# Fitting a minibinder to an acyl-CoA thioesterase

The surface in question belongs to an acyl-CoA thioesterase from Halobacteriales, and it consists of an exposed strand edge, a neighbouring helix and the loops around them. A 74-residue minibinder covers it with a strand, a helix and a connecting loop. All structures and binding outcomes here come from computation, and none from experiment.

Target sequence: MSADTYTYTIDVRFRDLDPRSHANHAVYISYCEQAKAALFEEVLTVSLADAPTVVRSLDIEYERAVTLGDRIEVAIGVGHLGRTSYALEYDLGVEDERVATARTMSVRLDSEGTPEPLPDSWRERLGPYHDEA

Starting binder: GVIEVDAVVPRDQVLSVFLAVLSGYTPDPDFTYRASFRMDPDYLTIVHEQRDRNGPDPEEIIRPPEIRIRLPPQ

Predicted structure:
Amino acid sequence: MSADTYTYTIDVRFRDLDPRSHANHAVYISYCEQAKAALFEEVLTVSLADAPTVVRSLDIEYERAVTLGDRIEVAIGVGHLGRTSYALEYDLGVEDERVATARTMSVRLDSEGTPEPLPDSWRERLGPYHDEA
Amino acid sequence: GVIEVDAVVPRDQVLSVFLAVLSGYTPDPDFTYRASFRMDPDYLTIVHEQRDRNGPDPEEIIRPPEIRIRLPPQ
Repeated sequence: MSADTYTYTIDVRFRDLDPRSHANHAVYISYCEQAKAALFEEVLTVSLADAPTVVRSLDIEYERAVTLGDRIEVAIGVGHLGRTSYALEYDLGVEDERVATARTMSVRLDSEGTPEPLPDSWRERLGPYHDEA
Repeated sequence: GVIEVDAVVPRDQVLSVFLAVLSGYTPDPDFTYRASFRMDPDYLTIVHEQRDRNGPDPEEIIRPPEIRIRLPPQ
């Protein structure tokens, strides 16, 4: 059985779109960041602004355009929970059709910018979303 | 190929630089796309690829040169 996924819904705004009524490639990542912030608040009970991490890598595949009137469902799972690092996996869909997938690898930092271990509370709270093979 | 940019990107601006690069691309229904960045100790590497759904070889990846930008010492 697969792990839980965290879901977050975004209504596409007119300001998100170019003159051809399509979101540019950067906008999809902004959707991922919005959903990540919601996950941090609701699951980890922290503001993303107060959780000092750095994204070390990001990979995204674009399958379909996003247009006005679309409602984006962002599904987040956890792909990796390391000592100081974690991976989030994103599935962006519109009406059950995939528009993009993404994966980030992030490292938690202390106040001096040095990698530090993930808190036990993060491991416990993210665990249900971690799909172990 | 590789394009090495004569600049240094602060580590806290890496995602912003990546987004600036990606803001120049919009989806075309005839193509699919993949983009990535990775931070190595010395470099930020950015890749943007596409595949033509209707091309003679739809699995062929059209890959512009990688963009490589220096990171400050850590």

In each round, a script makes substitutions in the best design so far, and the result is compared with that design. They come in groups, so explanations of which one matters are inferences.

## L to Q at position 15, R to I at position 34

If you tried this pair in the binder, what would you anticipate? Predicted binding declines. In the binder's helix, L15 rests against target E33, which Q15 only grazes. On the binder's strand, I34 still touches target E61 but cannot make arginine's salt bridge to D59. That strand edge is acidic, so losing a positive charge plausibly costs something.

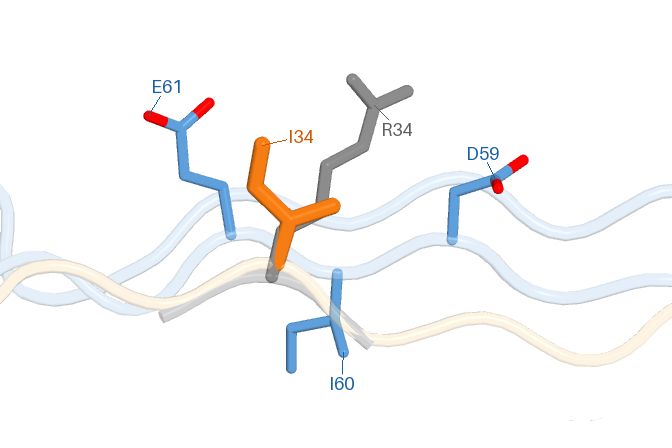
R to I at position 34 beside target D59, I60 and E61, with the old side chain gray, the new one orange and target residues blue. These views use one predicted model apiece and draw its polar contacts as dashes; only those that persist from model to model count as bonds in the text.

## L to K at position 15, Y to N at position 33

Are these substitutions favourable or unfavourable? Unfavourable, by prediction. Binder K15 gains a salt bridge to target E33. On the strand, N33 keeps its backbone hydrogen bond to target Y62 but loses the tyrosine's packing there, and binder H48 loses its hydrogen bond to target H25. The new charge pair may not repay those losses.

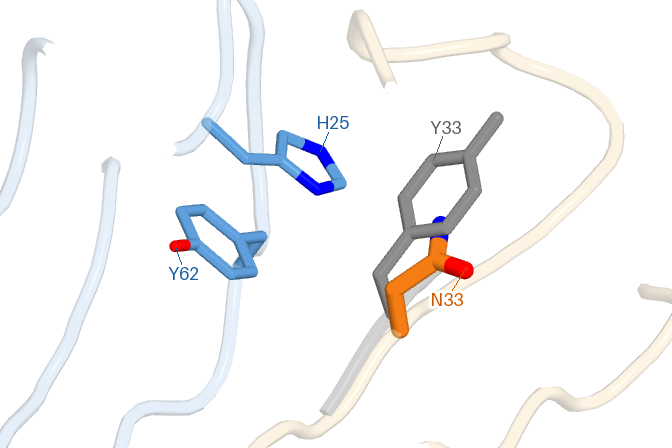
Y to N at position 33, with target H25 and Y62.

## T to S at position 26, R to L at position 34, A to P at position 35

What happens when the binder carries all three? Binding probably deteriorates. Loop position 26 hardly meets the target either way. Binder L34 gives up the salt bridge to target D59, while P35 adds packing on I60 and Y62. Proline lacks a backbone NH, however, which suits strand pairing poorly. Binder L22 and Y25 also lose hold of target H25.

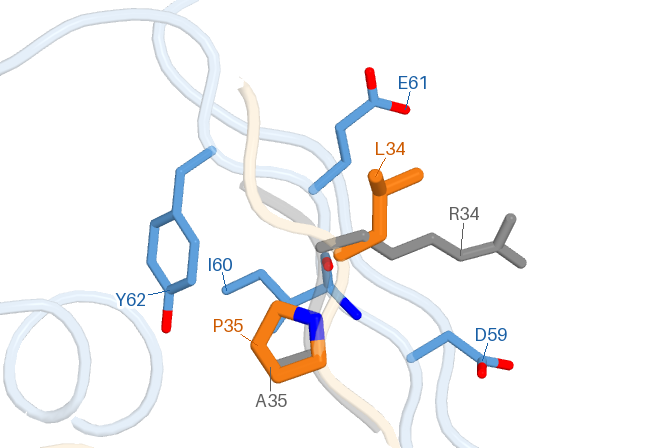
A to P at position 35 and R to L at position 34, with target D59, I60, E61 and Y62.

## L to W at position 15, F to Y at position 18

Would these helix substitutions help or hurt? They are predicted to hurt badly. Binder W15 spreads over target I29, V55 and L58 and hydrogen bonds to E33, while Y18 keeps phenylalanine's contacts with I29 and L58. The contacts don't explain the drop, though crowding or a hydroxyl in a greasy patch could.

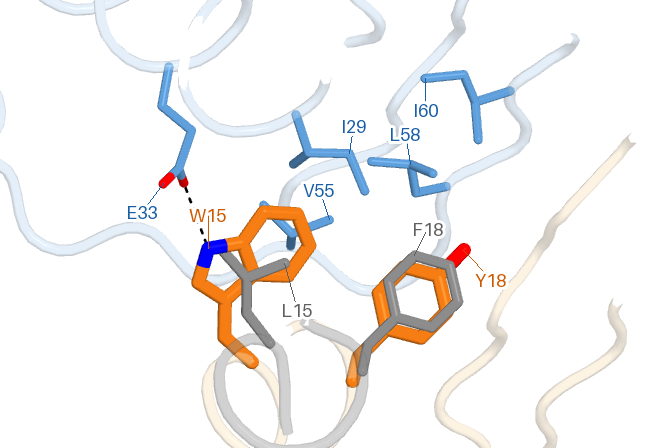
L to W at position 15 and F to Y at position 18, with target I29, E33, V55, L58 and I60.

## P to V at position 27, F to Y at position 37

What outcome would you expect from this pair? A predicted improvement. In the binder's loop, V27 keeps target Y28 and A65 and trades H25 for Y62 and R64. On the strand, Y37 retains the ring's packing along target V55 to L58 and adds a hydrogen bond to the V55 backbone, giving its hydroxyl a partner. Either could be responsible, and both carry forward.

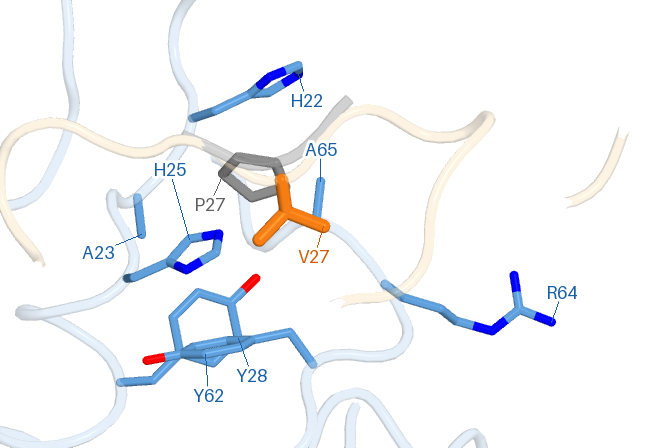
P to V at position 27, with target H22, A23, H25, Y28, Y62, R64 and A65.

## Y to K at position 25, T to D at position 26, Y to W at position 37

Is this trio favourable for binding? It is modelled as unfavourable. Binder K25 still contacts target H25, but without an aromatic ring, and D26 brings a negative charge close to target D18. Binder W37 covers the same stretch as tyrosine but hydrogen bonds to the backbone of target R56 instead of V55. Charge repulsion is one plausible culprit.

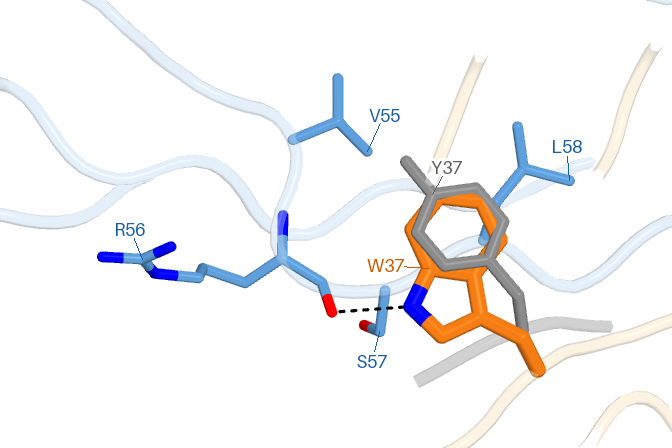
Y to W at position 37, with target V55, R56, S57 and L58.

## L to E at position 15, R to Y at position 38

What happens to binding with these two? It probably weakens. Binder E15 replaces leucine's packing on target E33 with two acids side by side. Y38 touches target S57 just as arginine does, but binder Y37 and M39 lose packing along target V54 to R56. Both the repulsion and the looser strand could contribute.

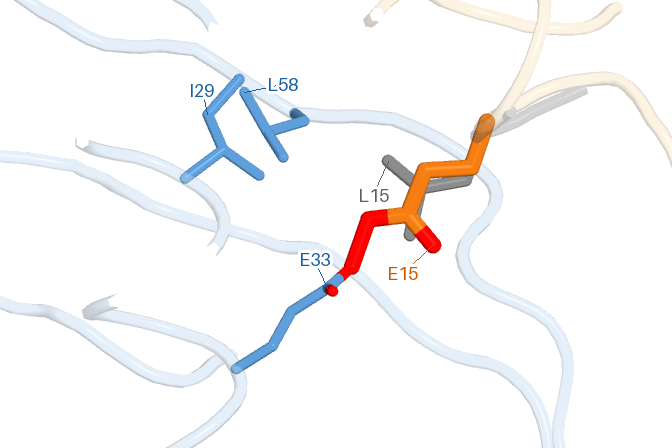
L to E at position 15, with target I29, E33 and L58.

## T to R at position 26, V to G at position 27

Would this pair help or hurt the binder's loop? It hurts predicted binding. R26 forms a salt bridge with target D18 but also approaches the like charge of R20. G27 makes a backbone hydrogen bond to target H22, yet has no side chain to replace valine against Y28, Y62, R64 and A65. Emptying that niche is probably costly.

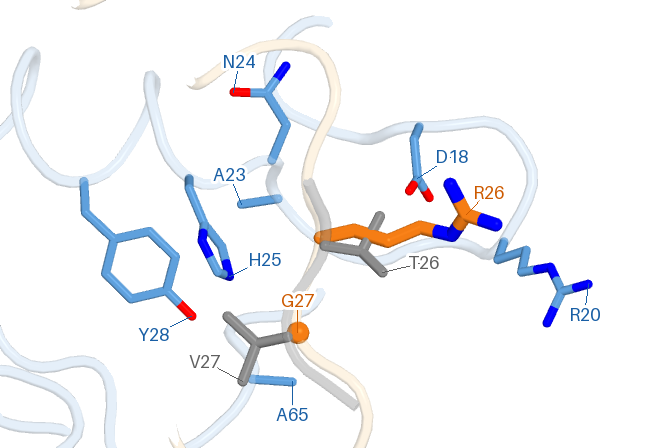
V to G at position 27 and T to R at position 26, with target D18, R20, A23, N24, H25, Y28 and A65.

## L to K at position 19, Y to F at position 25, P to D at position 29

What would you anticipate from these three? An improvement in modelled binding. Binder K19 keeps leucine's packing on target A26 and I29, while its amine reaches S30 and forms a salt bridge with E33. Lysine's greasy stem and charged tip suit this mixed surface.

In the binder's loop, F25 preserves the contacts with target H25, and D29 hydrogen bonds to the A65 backbone, where proline has no lasting contact. Binder R53 also gains a salt bridge to target E63. The credit can't be divided, and all three substitutions join the best design so far.

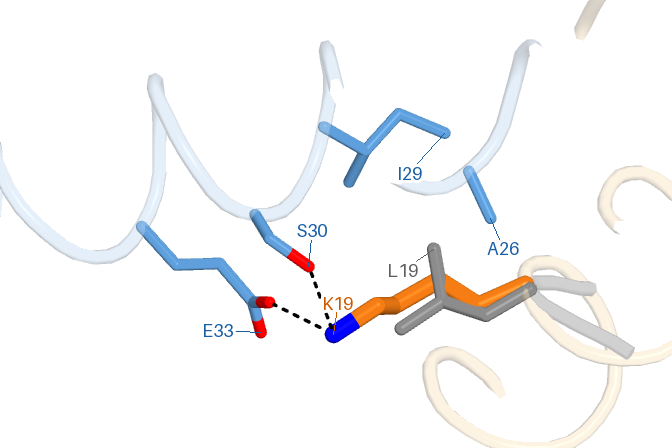
L to K at position 19, with target A26, I29, S30 and E33.

## Y to M at position 37, R to N at position 53

Are these favourable or unfavourable? Neither; the prediction looks neutral. Binder M37 still packs on target V55 and L58, though the hydrogen bond to V55 goes. In a binder loop, N53 gives up both of arginine's bonds to target E63. Those polar contacts appear dispensable here, but without a gain, Y37 and R53 stay.

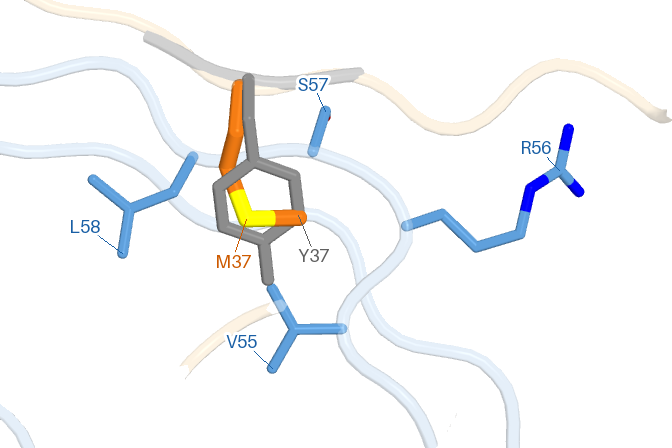
Y to M at position 37, with target V55, R56, S57 and L58.

## F to L at position 18, S to D at position 23

What happens when the binder's helix carries these? Predicted binding falls sharply. Phenylalanine spans target I29 and L58, linking the target's helix and strand, whereas L18 reaches only I29. Binder D23 keeps the backbone hydrogen bond to target N24 and adds another, so the shorter reach at position 18 is the likelier cause.

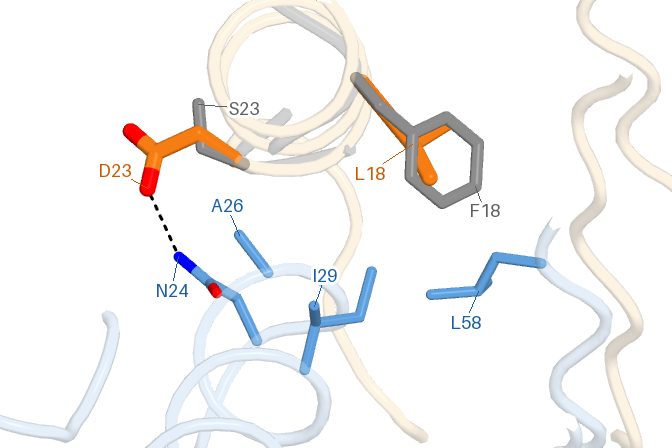
F to L at position 18 and S to D at position 23, with target N24, A26, I29 and L58.

## R to L at position 11, F to M at position 18

Would these help or hurt? They hurt a great deal in the prediction. Binder loop position 11 only brushes target V54 with either residue. M18 holds target L58 but lets go of I29, the reverse of leucine. With the earlier tyrosine result, this suggests that the patch prefers a ring that spans both residues and carries no hydroxyl.

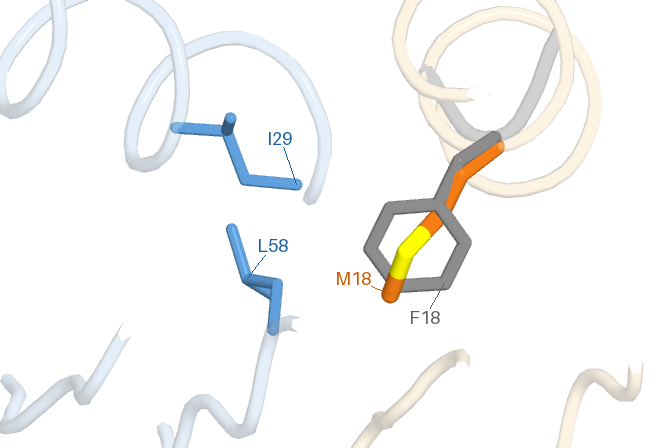
F to M at position 18, with target I29 and L58.

## F to I at position 25, F to L at position 31

What would you expect from exchanging these two rings? A decline in computed binding. Binder I25 still packs and hydrogen bonds with target H25, and strand position 31 stays at the fringe. Binder T26 and V27 lose backbone hydrogen bonds to target H25 and A23, while other contacts appear. The cause is unclear, though the rings may help shape the loop.

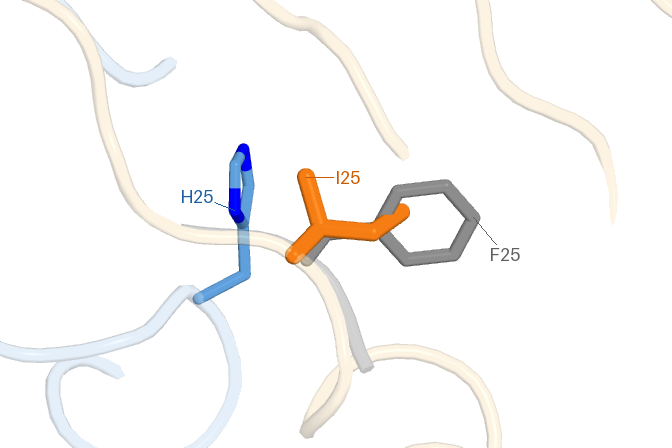
F to I at position 25, with target H25.

## F to K at position 31, A to L at position 35

Is this pair on the binder's strand favourable? It is predicted to be strongly unfavourable. K31 remains peripheral, while L35 keeps its backbone bond to target I60 and adds packing on Y62. Binder H48 loses its hydrogen bond to target H25, and L15 leaves E33. Leucine may wedge the surfaces apart, or losing F31 may unsettle the binder.

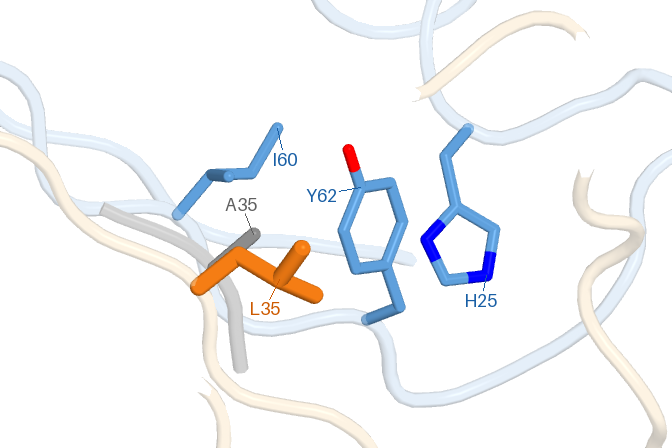
A to L at position 35, with target H25, I60 and Y62.

## T to L at position 26, T to W at position 32

What happens with these larger side chains? Binding probably stays level. Binder L26 keeps the backbone bond to target H25 and adds packing on D18, H22 and N24. On the strand, W32 packs and hydrogen bonds with target E61, while binder R34 loses its salt bridge to that residue. Gains and losses may cancel, and neither substitution is kept.

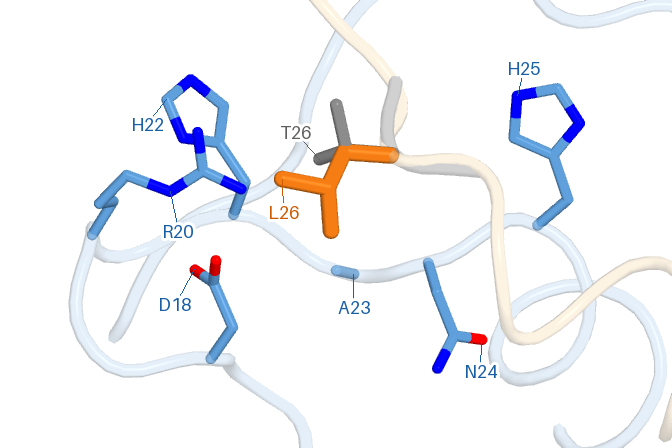
T to L at position 26, with target D18, R20, H22, A23, N24 and H25.

## L to N at position 22, Y to M at position 33, M to D at position 39

Would this trio help or hurt? It severely hurts modelled binding. In the binder's helix, N22 loses target A26, as does K19. On the strand, M33 loses packing on target Y62, and D39 trades packing on V54 for a salt bridge to R56. So much lost nonpolar contact plausibly outweighs one charge pair.

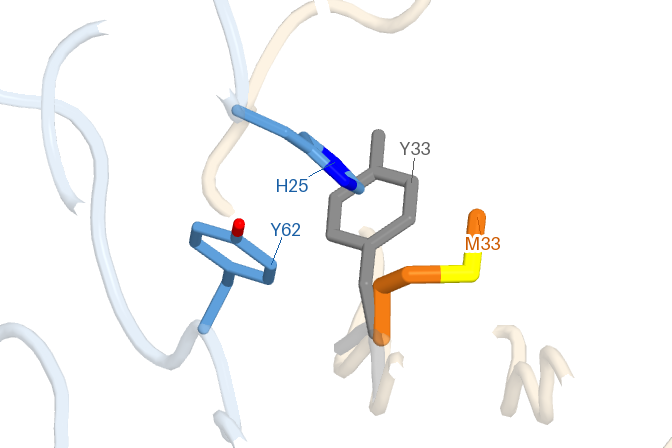
Y to M at position 33, with target H25 and Y62.

## L to F at position 15, V to A at position 27, R to D at position 38

What would you anticipate here? A steep predicted decline. Binder F15 reaches target I29, V55 and L58, much as tryptophan does, and may crowd the patch that binder F18 occupies. The smaller A27 keeps target Y28 and A65 but loses packing on H25 and Y62. Binder D38 gains a salt bridge to target R56, which doesn't rescue the combination.

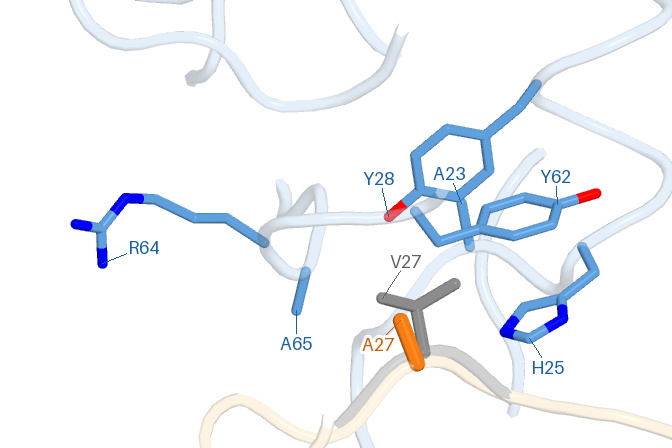
V to A at position 27, with target A23, H25, Y28, Y62, R64 and A65.

## S to N at position 36, Y to T at position 37

Are these strand substitutions favourable or unfavourable? Unfavourable, as computed. Binder N36 touches target D59 just as serine does. T37 holds on to target L58 but loses V55, R56 and S57. Methionine, which appears tolerated, still reaches V55, so threonine may simply be too short.

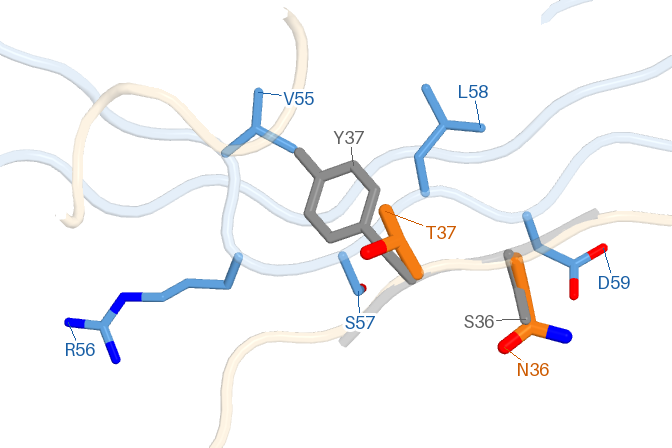
Y to T at position 37 and S to N at position 36, with target V55, R56, S57, L58 and D59.

## S to M at position 23, R to F at position 53

What happens when the binder carries this pair? Binding probably deteriorates greatly. Binder M23 trades a backbone hydrogen bond to target N24 for packing on A26, and binder L22 and F25 both lose target H25. F53 abandons target E63, but so does asparagine in a neutral round. That points tentatively to methionine displacing the end of the binder's helix.

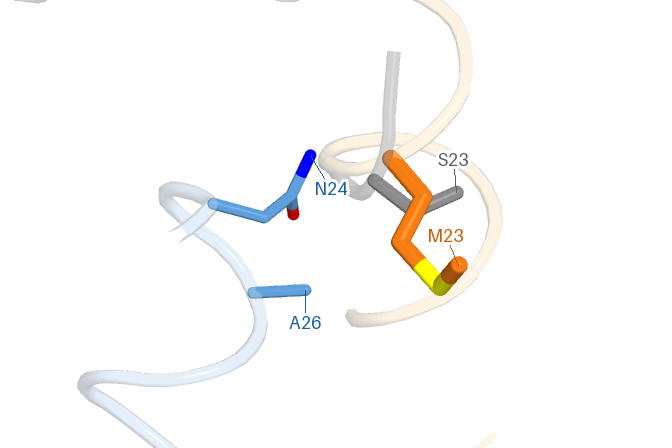
S to M at position 23, with target N24 and A26.

## What this target wants

The best design overall comes from the ninth round. It carries K19, F25, V27, D29 and Y37, has a confidently modelled interface, and is predicted to bind far better than the start.

Final binder: GVIEVDAVVPRDQVLSVFKAVLSGFTVDDDFTYRASYRMDPDYLTIVHEQRDRNGPDPEEIIRPPEIRIRLPPQ

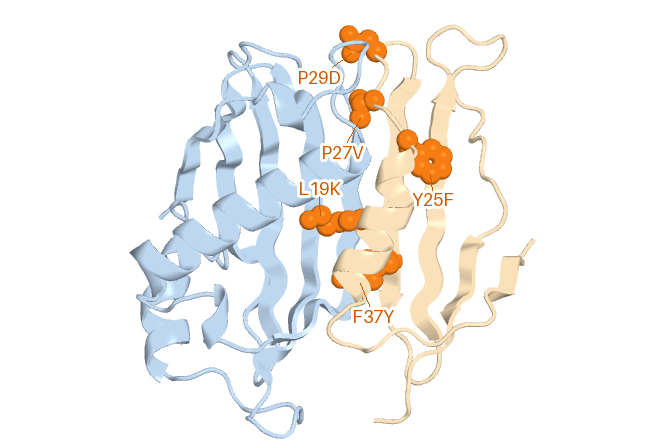
The final complex, with the target pale blue, the binder pale orange and side chains that differ from the start as orange spheres.

On the binder's helix, the predictions favor phenylalanine at 18 across target I29 and L58, with leucines at 15 and 22. At 19 they favor a lysine that both packs and reaches target E33. In the loop, they favor an aromatic ring at 25 against target H25, valine at 27 against Y28, Y62 and A65, and aspartate at 29 beside the A65 backbone.

The binder's strand pairs with the target's backbone through positions 33, 35, 37 and 39. Here the predictions favor tyrosine at 33, a small alanine at 35, a side chain at 37 long enough to reach target V55, and methionine at 39. Arginine at 34 complements the acidic target D59 and E61.

The things to avoid appear to be replacing F18, adding bulk at 15, 23 or 35, shrinking 27, placing acids beside target D18 or E33, and giving up packing to gain a salt bridge. Since every substitution has companions, these preferences are leads to test one at a time.